The target is a pseudouridine synthase from unclassified Candidatus Fermentibacteria.

Target sequence: MRLNRFLARAGVGSRRTCDDLIRQGLVTVNGRRPESLGVQVSPGDRVEYAGRRIVLPDVSIYAWNKPIGVETSMADRSGRLKALLERLTPGCVPVGRLDINTGGLLILTNDGDLTNRLTHPRWGVEREYVLTLAGDIPGGVLGRLRSGISIGPGPLCRPVSVAPLGARRLSVVLSSGRYHEVRRMAAAAGLTLASLERTRFGPVTIGDLPRGGHRNLSRKEAGMLYSLVGLEPPGSH

Starting binder sequence: MKTTEEIIAEFRAAKAAGKTSFVVTEEELRAQIASLRAERAEAGDDDINSMTLSLEGTDENGNLVFLDIKL

Predicted starting complex, target first:
């Protein structure tokens, strides 16, 4: 990891600010001033700034059962996202978004590399939703959804899977996260949603996590997320 | 490690304090504790990755309250 990135991740400042601090001789690596701004830092290295050791915060990954009426943005007027973030390890942000009227599983982490990969379309991370309909599942609609359905410009929405869970409930798995994709798919299929819940993101399931509650991921869950997007888990803590 | 009954006692005490209303019922909380403990036992997680479950509630004045449960 480059020294300026290390310092920025540790909260010393922006990368540009950290470059200035390095140039000023305020940063040492293993007791020595860096030879250049391109210096690499390894897990065993001792980085100091202003005479204090700089360590990366431990990586934290959380699962949250997002309530209805909460936006996944800093514009959230409910105050619930802000209240959550204040309790989590500093630097945690949501992995992707759920719209205000979609509840269920949202991952949060302070690992920006993981966030970027999990949300990037090239990795095709699976999202599972449970759709509750106002009426019974129309005849033939499952076949239409499985074949792919147009939701506007761009590729057809073709779920990885579609399964009935009852007369008025569907499980839909997507490998993409386009703007309002599930809701647009439902509308194109003539479905009227009573509710929409995300129940799985990659290998992580909501399970019995209470509404509004959050938990940290297990080591196994975290490892599976990193592996899914070709990343190595952070070193020992 | 706290027993399920010790955790439920804490939950009941938190409800009484400030007359806090949690979205989760006592029955749902028991299910979540059992599920998380089973998952942790299967995975062999150590203390570094110990799970904390945080429950959101609202007190009688409308303030958000949190109850942290370390499993």
């Amino acid at each position: 990891m480059r020294l300026n990135r290390f310092l920025a991740r540790a909260g010393v400042g922006s990368r540009r600010t950290c470059d200035d601090l390095i140039r000023q001789g305020l940063v040492t690596v293993n007791g020595r001033r860096p030879e250049s701004l391109g210096v690499q830092v390894s897990p065993g290295d001792r980085v100091e700034y202003a005479g204090r050791r700089i360590v990366l915060p431990d990586v934290s990954i959380y699962a949250w059962n997002k309530p209805i009426g909460v936006e996944t943005s800093m514009a959230d007027r409910s105050g619930r996202l802000k209240a959550l973030l204040e309790r989590l390890t500093p630097g945690c942000v949501p992995v992707g978004r759920l719209d205000i009227n979609t509840g269920g599983l949202l991952i949060l982490t302070n690992d920006g590399d993981l966030t970027n990969r999990l949300t990037h379309p090239r990795w095709g991370v699976e999202r599972e939703y449970v759709l509750t309909l106002a009426g019974d599942i129309p005849g033939g609609v499952l076949g239409r959804l499985r074949s792919g359905i147009s939701i506007g410009p761009g590729p057809l929405c073709r779920p990885v899977s579609v399964a009935p869970l009852g007369a008025r409930r569907l499980s839909v798995v997507l490998s993409s996260g386009r703007y309002h994709e599930v809701r647009r798919m439902a509308a194109a299929a003539g479905l009227t949603l009573a509710s929409l819940e995300r129940t799985r993101f990659g290998p992580v399931t909501i399970g019995d996590l209470p509404r509004g509650g959050h938990r940290n991921l297990s080591r196994k869950e975290a490892g599976m997320l990193y592996s899914l997007v070709g990343l190595e888990p952070p070193g020992s803590h | 490690m706290k027993t399920t009954e010790e955790i439920i006692a804490e939950f009941r005490a938190a409800k009484a304090a400030g007359k806090t209303s949690f979205v989760v019922t006592e029955e749902e909380l028991r299910a979540q504790i059992a599920s998380l403990r089973a998952e942790r036992a299967e995975a062999g997680d150590d203390d570094i990755n110990s799970m904390t479950l945080s429950l959101e509630g609202t007190d009688e004045n409308g303030n958000l309250v949190f109850l942290d449960i370390k499993l």

All structures and binding outcomes here are computed estimates, and none has been measured.

Trial 1. Does the Q32→Y variant outperform the starting design at binding?

Prediction: No, it underperforms badly. In the binder's second helix, Q32 hydrogen-bonds to the backbone of target D208 and L209 and lies against the D208 to P210 loop. Tyrosine replaces that flexible amide with a rigid ring carrying a hydroxyl. The variant has no reliable modelled pose, so the cause is unclear. Q32 stays.

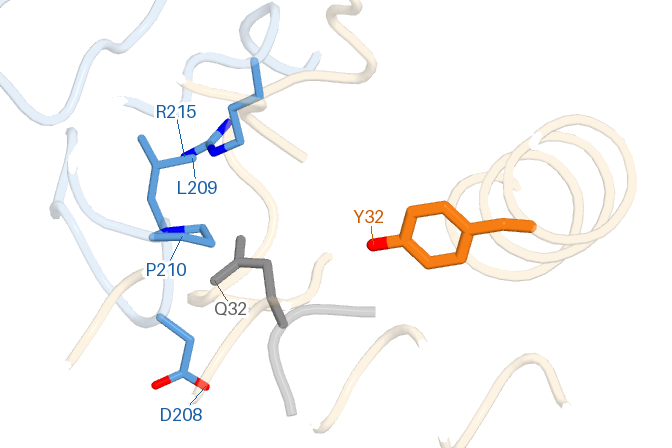
Q32→Y laid onto the earlier design's pose near target D208, L209, P210 and R215, with the old side chain gray, the new one orange and target residues blue. In every panel, a dashed line is a polar contact in that particular model; a bond that most other predictions lack is treated as absent in the text.

Trial 2. How would F66→W change the interaction with the target?

Prediction: It would strengthen it. F66, on the binder's second strand, rests against target R87. Tryptophan keeps that contact and also reaches target A83, so its broader ring probably covers more of this helix. Elsewhere, binder A43, D47 and S54 gain contacts with target K220, R219 and H214, respectively. W66 enters the running best.

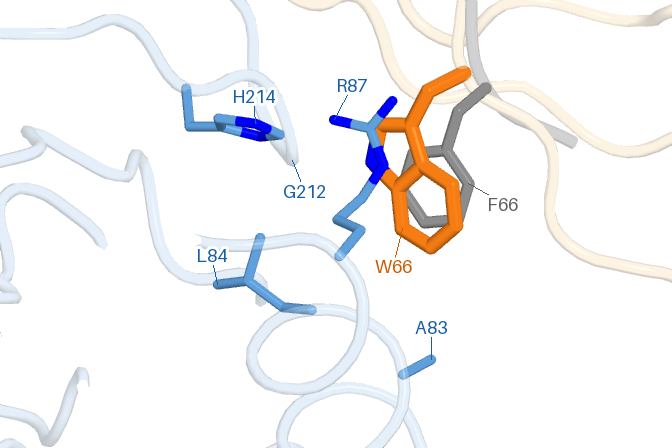
F66→W with target A83, L84, R87, G212 and H214.

Trial 3. Would Q32→F be a step backward for this binder?

Prediction: No, a step forward. Phenylalanine gives up the glutamine's hydrogen bonds but lies against target D208, L209 and P210, and a nonpolar ring plausibly suits the leucine and proline. Along the same binder helix, S35 and E39 gain hydrogen bonds to target D208 and T205. E39 also escapes the like charge of target E221, which binder R40 now touches, while L36 and A43 lose contacts. F32 is carried forward.

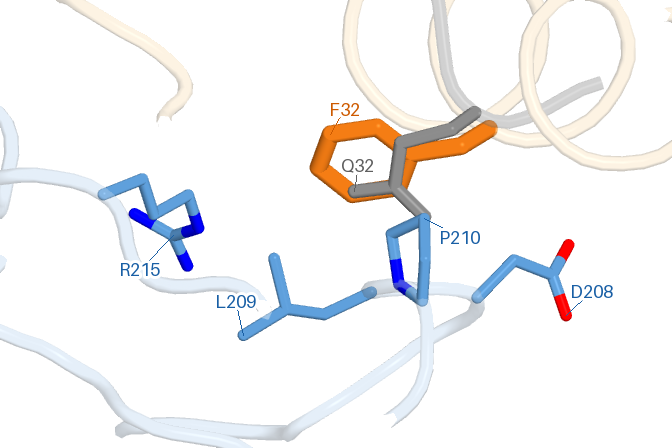
Q32→F with target D208, L209, P210 and R215.

Trial 4. Would the L55→Q variant bind the target better or worse than the running best?

Prediction: Much worse. L55, on the binder's first strand, sits against target P210. Glutamine is similar in size but polar, and a proline ring offers its amide no hydrogen-bond partner. That mismatch may be why no dependable pose emerges. L55 is retained.

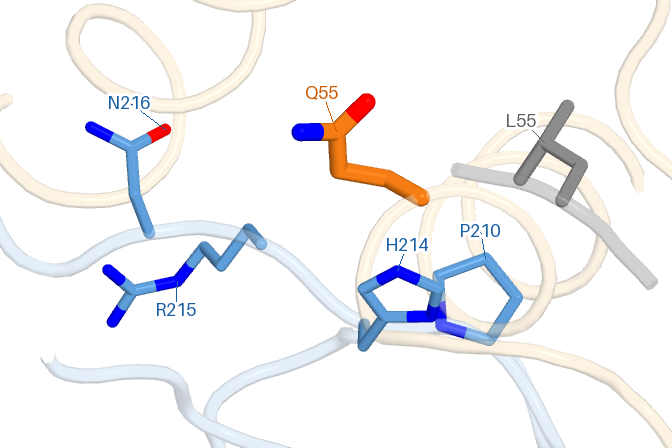
L55→Q laid onto the earlier design's pose, with target P210, H214, R215 and N216.

Trial 5. Does the L55→G variant outperform the running best at binding?

Prediction: No, it falls far short. Glycine removes the side chain that meets target P210, and its flexibility may also loosen the binder's strand. The complex cannot be modelled with confidence. Together with the glutamine result, this suggests that position 55 needs nonpolar bulk, and leucine stays.

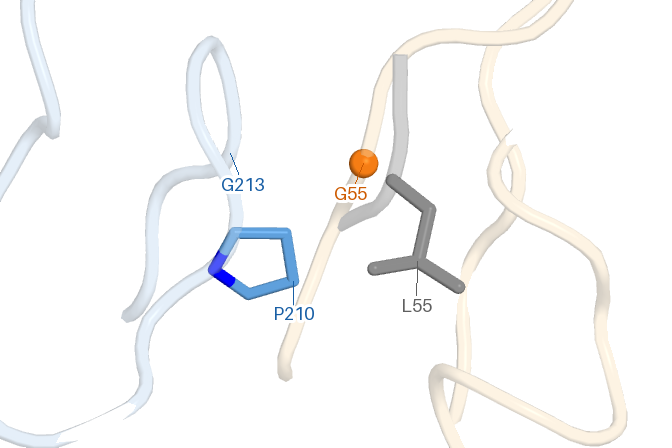
L55→G with target P210 and G213.

Trial 6. How would T52→H change the interaction with the target?

Prediction: It would weaken it greatly. T52, on the binder's first strand, hydrogen-bonds to target N216 through its own backbone. Histidine could in principle make the same bond, so the contacts do not explain why the variant lacks a convincing pose. The running best keeps T52.

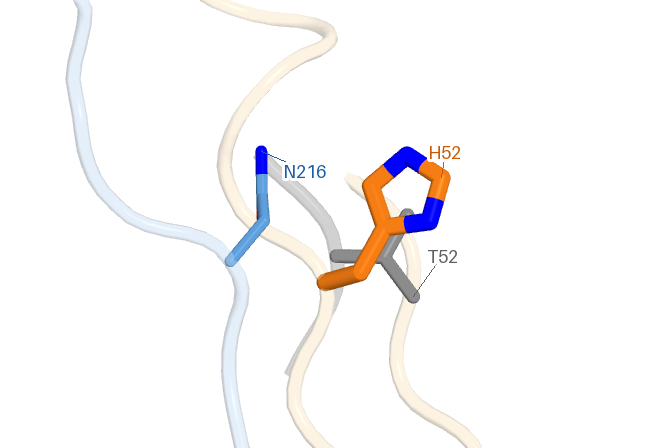
T52→H with target N216.

Trial 7. Would W66→F be a step backward for this binder?

Prediction: Yes, binding worsens sharply. Binder W66 now lies against target L84, R87 and H214, which the smaller ring may be unable to span, and no reliable pose is found. Yet the starting design has a pose with F66 alongside Q32, so the two positions may depend on each other. The Y32 variant of trial 1 also carries F66, so its result cannot be pinned on the tyrosine hydroxyl. W66 remains.

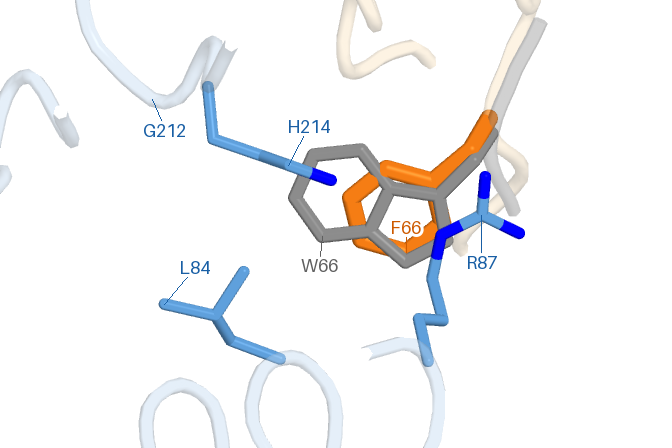
W66→F with target L84, R87, G212 and H214.

Trial 8. Would the E39→D/D47→Q/L53→F/L64→H variant bind better or worse than the running best?

Prediction: Far worse. Binder D47, in the third helix, forms a salt bridge with target R219 that neutral glutamine cannot make. Shortening binder E39 may also cost its hydrogen bond to target T205, while the strand residues L53 and L64 only graze the target. With no trustworthy pose and all these changes made together, none can be singled out. All are dropped.

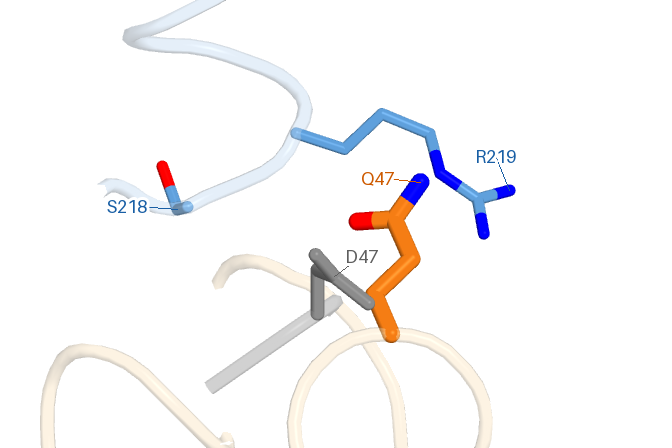
D47→Q with target S218 and R219.

Trial 9. Does the D68→W variant outperform the running best at binding?

Prediction: No, it does much worse. D68, on the binder's second strand, forms a salt bridge with target R87. Tryptophan removes the negative charge and adds bulk close to binder W66. Either change could account for the lack of a dependable pose. D68 is kept.

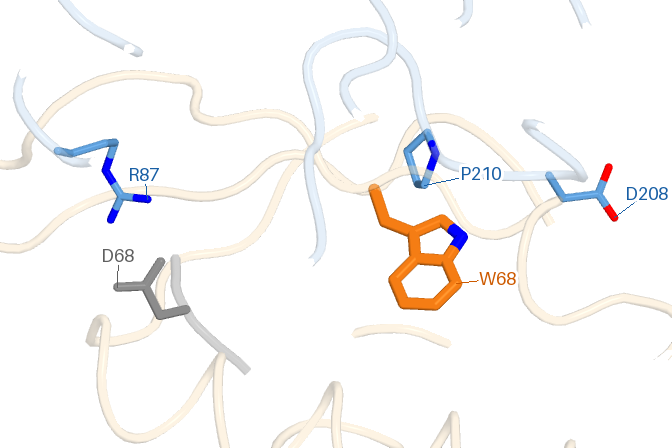
D68→W laid onto the earlier design's pose, with target R87, D208 and P210.

Trial 10. How would F11→Y/V24→T/E39→Q/R40→F change the interaction with the target?

Prediction: It would strengthen it. In the binder's second helix, F40 trades the arginine's salt bridge with target E221 for contact with target S218. Q39 loses the hydrogen bond to target T205 and only brushes T205 and E221, while binder L36 regains target R215. The binder's loop residue 24 touches target P210 as either valine or threonine, and position 11, in the first helix, has no lasting target contact in either form. Better packing may outweigh the lost polar bonds, but no single mutation can take the credit. All four are carried forward.

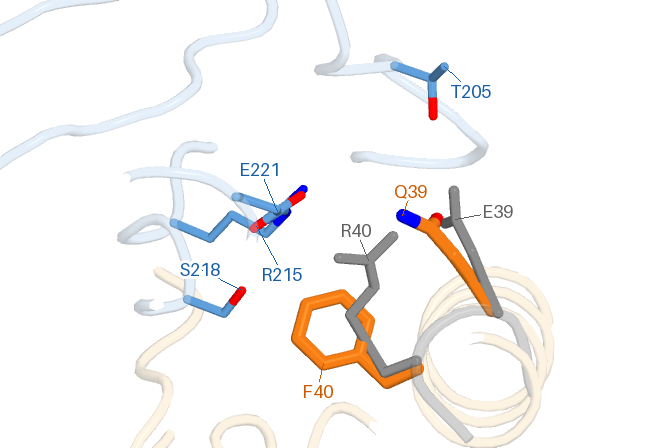
R40→F and E39→Q with target T205, R215, S218 and E221.

Trial 11. Would S50→N be a step backward for this binder?

Prediction: No, it is an advance. S50, in the binder's third helix, scarcely reaches target N216, whereas N50 hydrogen-bonds to it. The bond comes from the binder's backbone, so asparagine may help by adjusting the local shape of the chain. Neighbouring M51 loses its contact with target R215. N50 joins the running best.

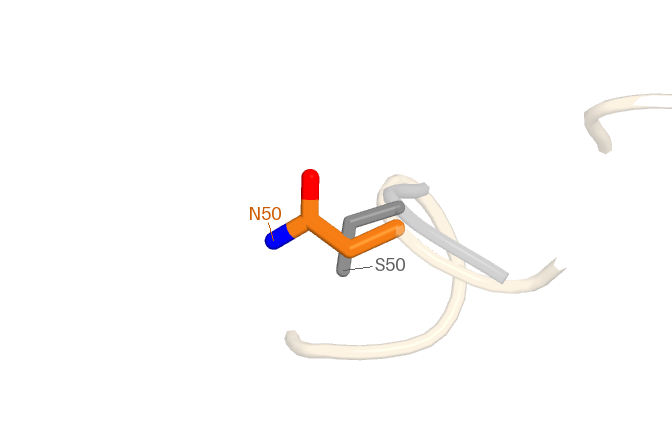
S50→N, with no target residue close enough to be drawn.

Trial 12. Would the F40→L/T52→S/E56→K/L64→Y variant bind better or worse than the running best?

Prediction: Much worse, with no credible pose. E56, on the binder's first strand, forms a salt bridge with target R80, and lysine would turn that attraction into repulsion. Binder L64 also rests on R80, where tyrosine adds bulk. Leucine at 40 offers less surface to target S218 and E221, while serine at 52 could keep the backbone bond to target N216. The charge reversal is a plausible cause but is not tested alone. None is adopted.

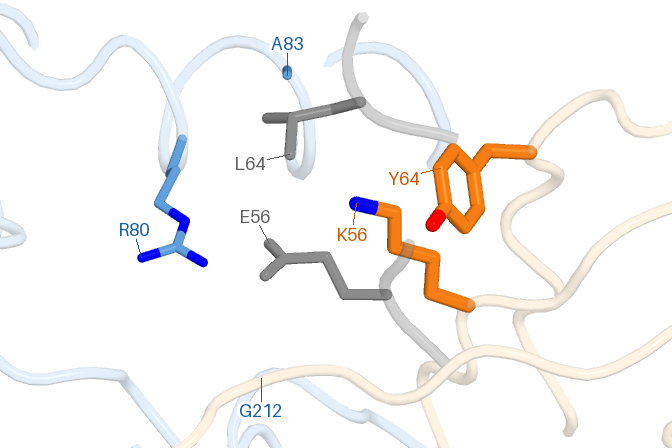
L64→Y and E56→K laid onto the earlier design's pose, with target R80, A83 and G212.

Trial 13. Does the A31→V/F32→K/G44→L/E56→R variant outperform the running best at binding?

Prediction: No, it underperforms by a wide margin, and its pose is unresolved. Binder F32 covers target D208, L209, P210 and R215, and lysine would replace the ring with a positive charge near that arginine. Binder R56 would likewise face target R80. The backbone of binder G44 hydrogen-bonds to target K220 from a loop that leucine might distort, while binder A31 hardly meets target D208. Any of these changes may contribute, and all are discarded.

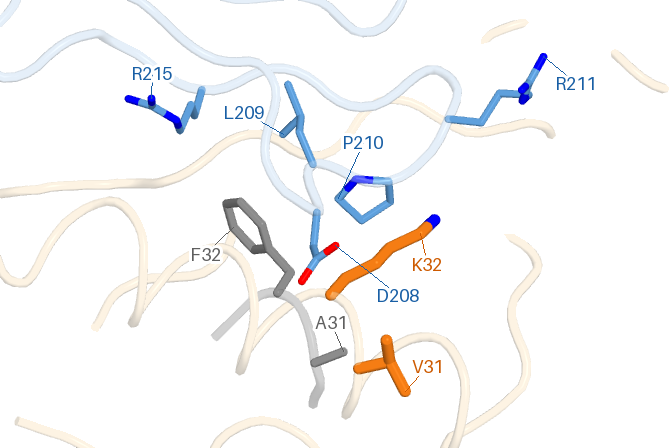
F32→K and A31→V laid onto the earlier design's pose, with target D208, L209, P210, R211 and R215.

Trial 14. How would T52→H change the interaction now, on the current running best?

Prediction: It likely wouldn't change it. Binder H52 keeps the backbone hydrogen bonding to target N216. Elsewhere, binder S54 gains a hydrogen bond to target R87, while binder D45 comes near the like charge of target E221. The contrast with trial 6 suggests that tolerance for histidine depends on the mutations adopted since, though the contacts do not show how. T52 stays.

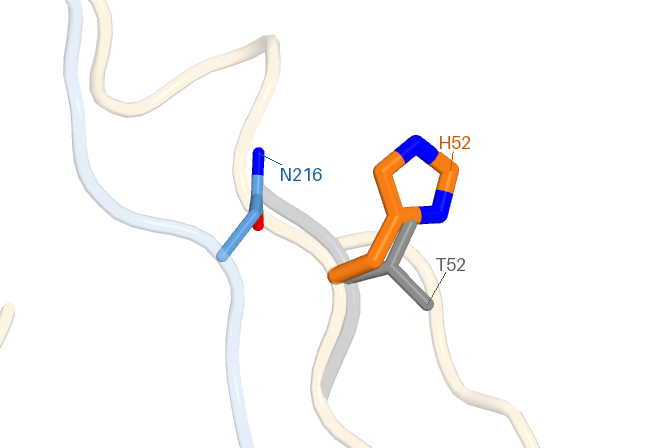
T52→H with target N216.

Trial 15. Would L55→I be a step backward for this binder?

Prediction: No, more like standing still. Isoleucine only skims target P210 and G213, where leucine sits firmly against P210. Unlike glutamine or glycine, it preserves nonpolar bulk on the binder's strand, which seems to matter more than the exact fit. L55 is retained.

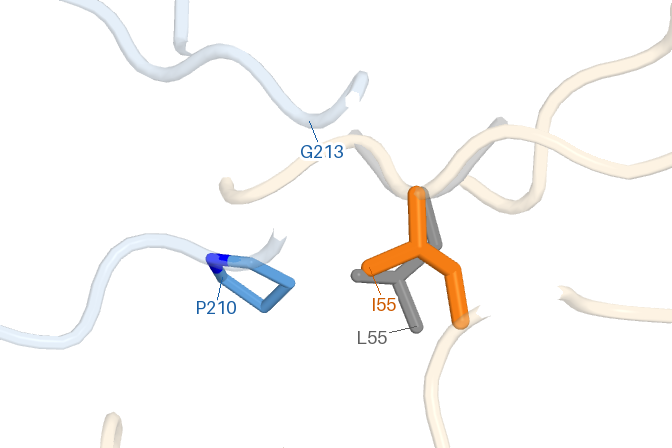
L55→I with target P210 and G213.

The best design overall comes from trial 11. It carries F11→Y/V24→T/Q32→F/E39→Q/R40→F/S50→N/F66→W and is predicted to bind far better than the start, with a confidently modelled interface.

Final binder sequence: MKTTEEIIAEYRAAKAAGKTSFVTTEEELRAFIASLRAQFAEAGDDDINNMTLSLEGTDENGNLVWLDIKL

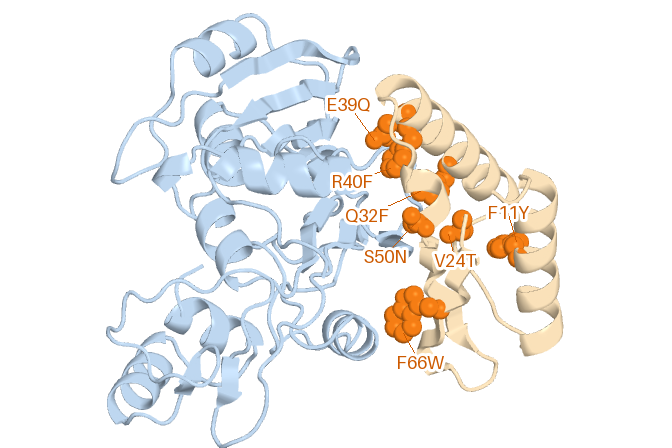
The whole final complex, with the target pale blue, the binder pale orange and side chains that differ from the start shown as orange spheres.

Against this target, the predictions favor a binder strand whose backbone hydrogen-bonds to target H214 and N216, through positions 54 and 52, with support from N50. Around that strand they favor nonpolar cover: phenylalanine at 32 over the target's D208 to P210 loop, leucine or isoleucine at 55 beside P210, and tryptophan at 66 across A83, L84, R87 and H214. Binder F40 adds contact with target S218 and E221, though its benefit is not isolated.

The favored designs also answer target arginines with acidic side chains: D47 for R219, E56 for R80 and D68 for R87. Every variant that replaces one of these is predicted to bind much worse, although only D68 is changed alone. The predictions argue against glutamine or glycine at 55, a smaller ring at 66 alongside F32 and, less directly, positive charges at 32 or 56. Histidine at 52 brings no predicted gain, and whether it is tolerated depends on the rest of the binder.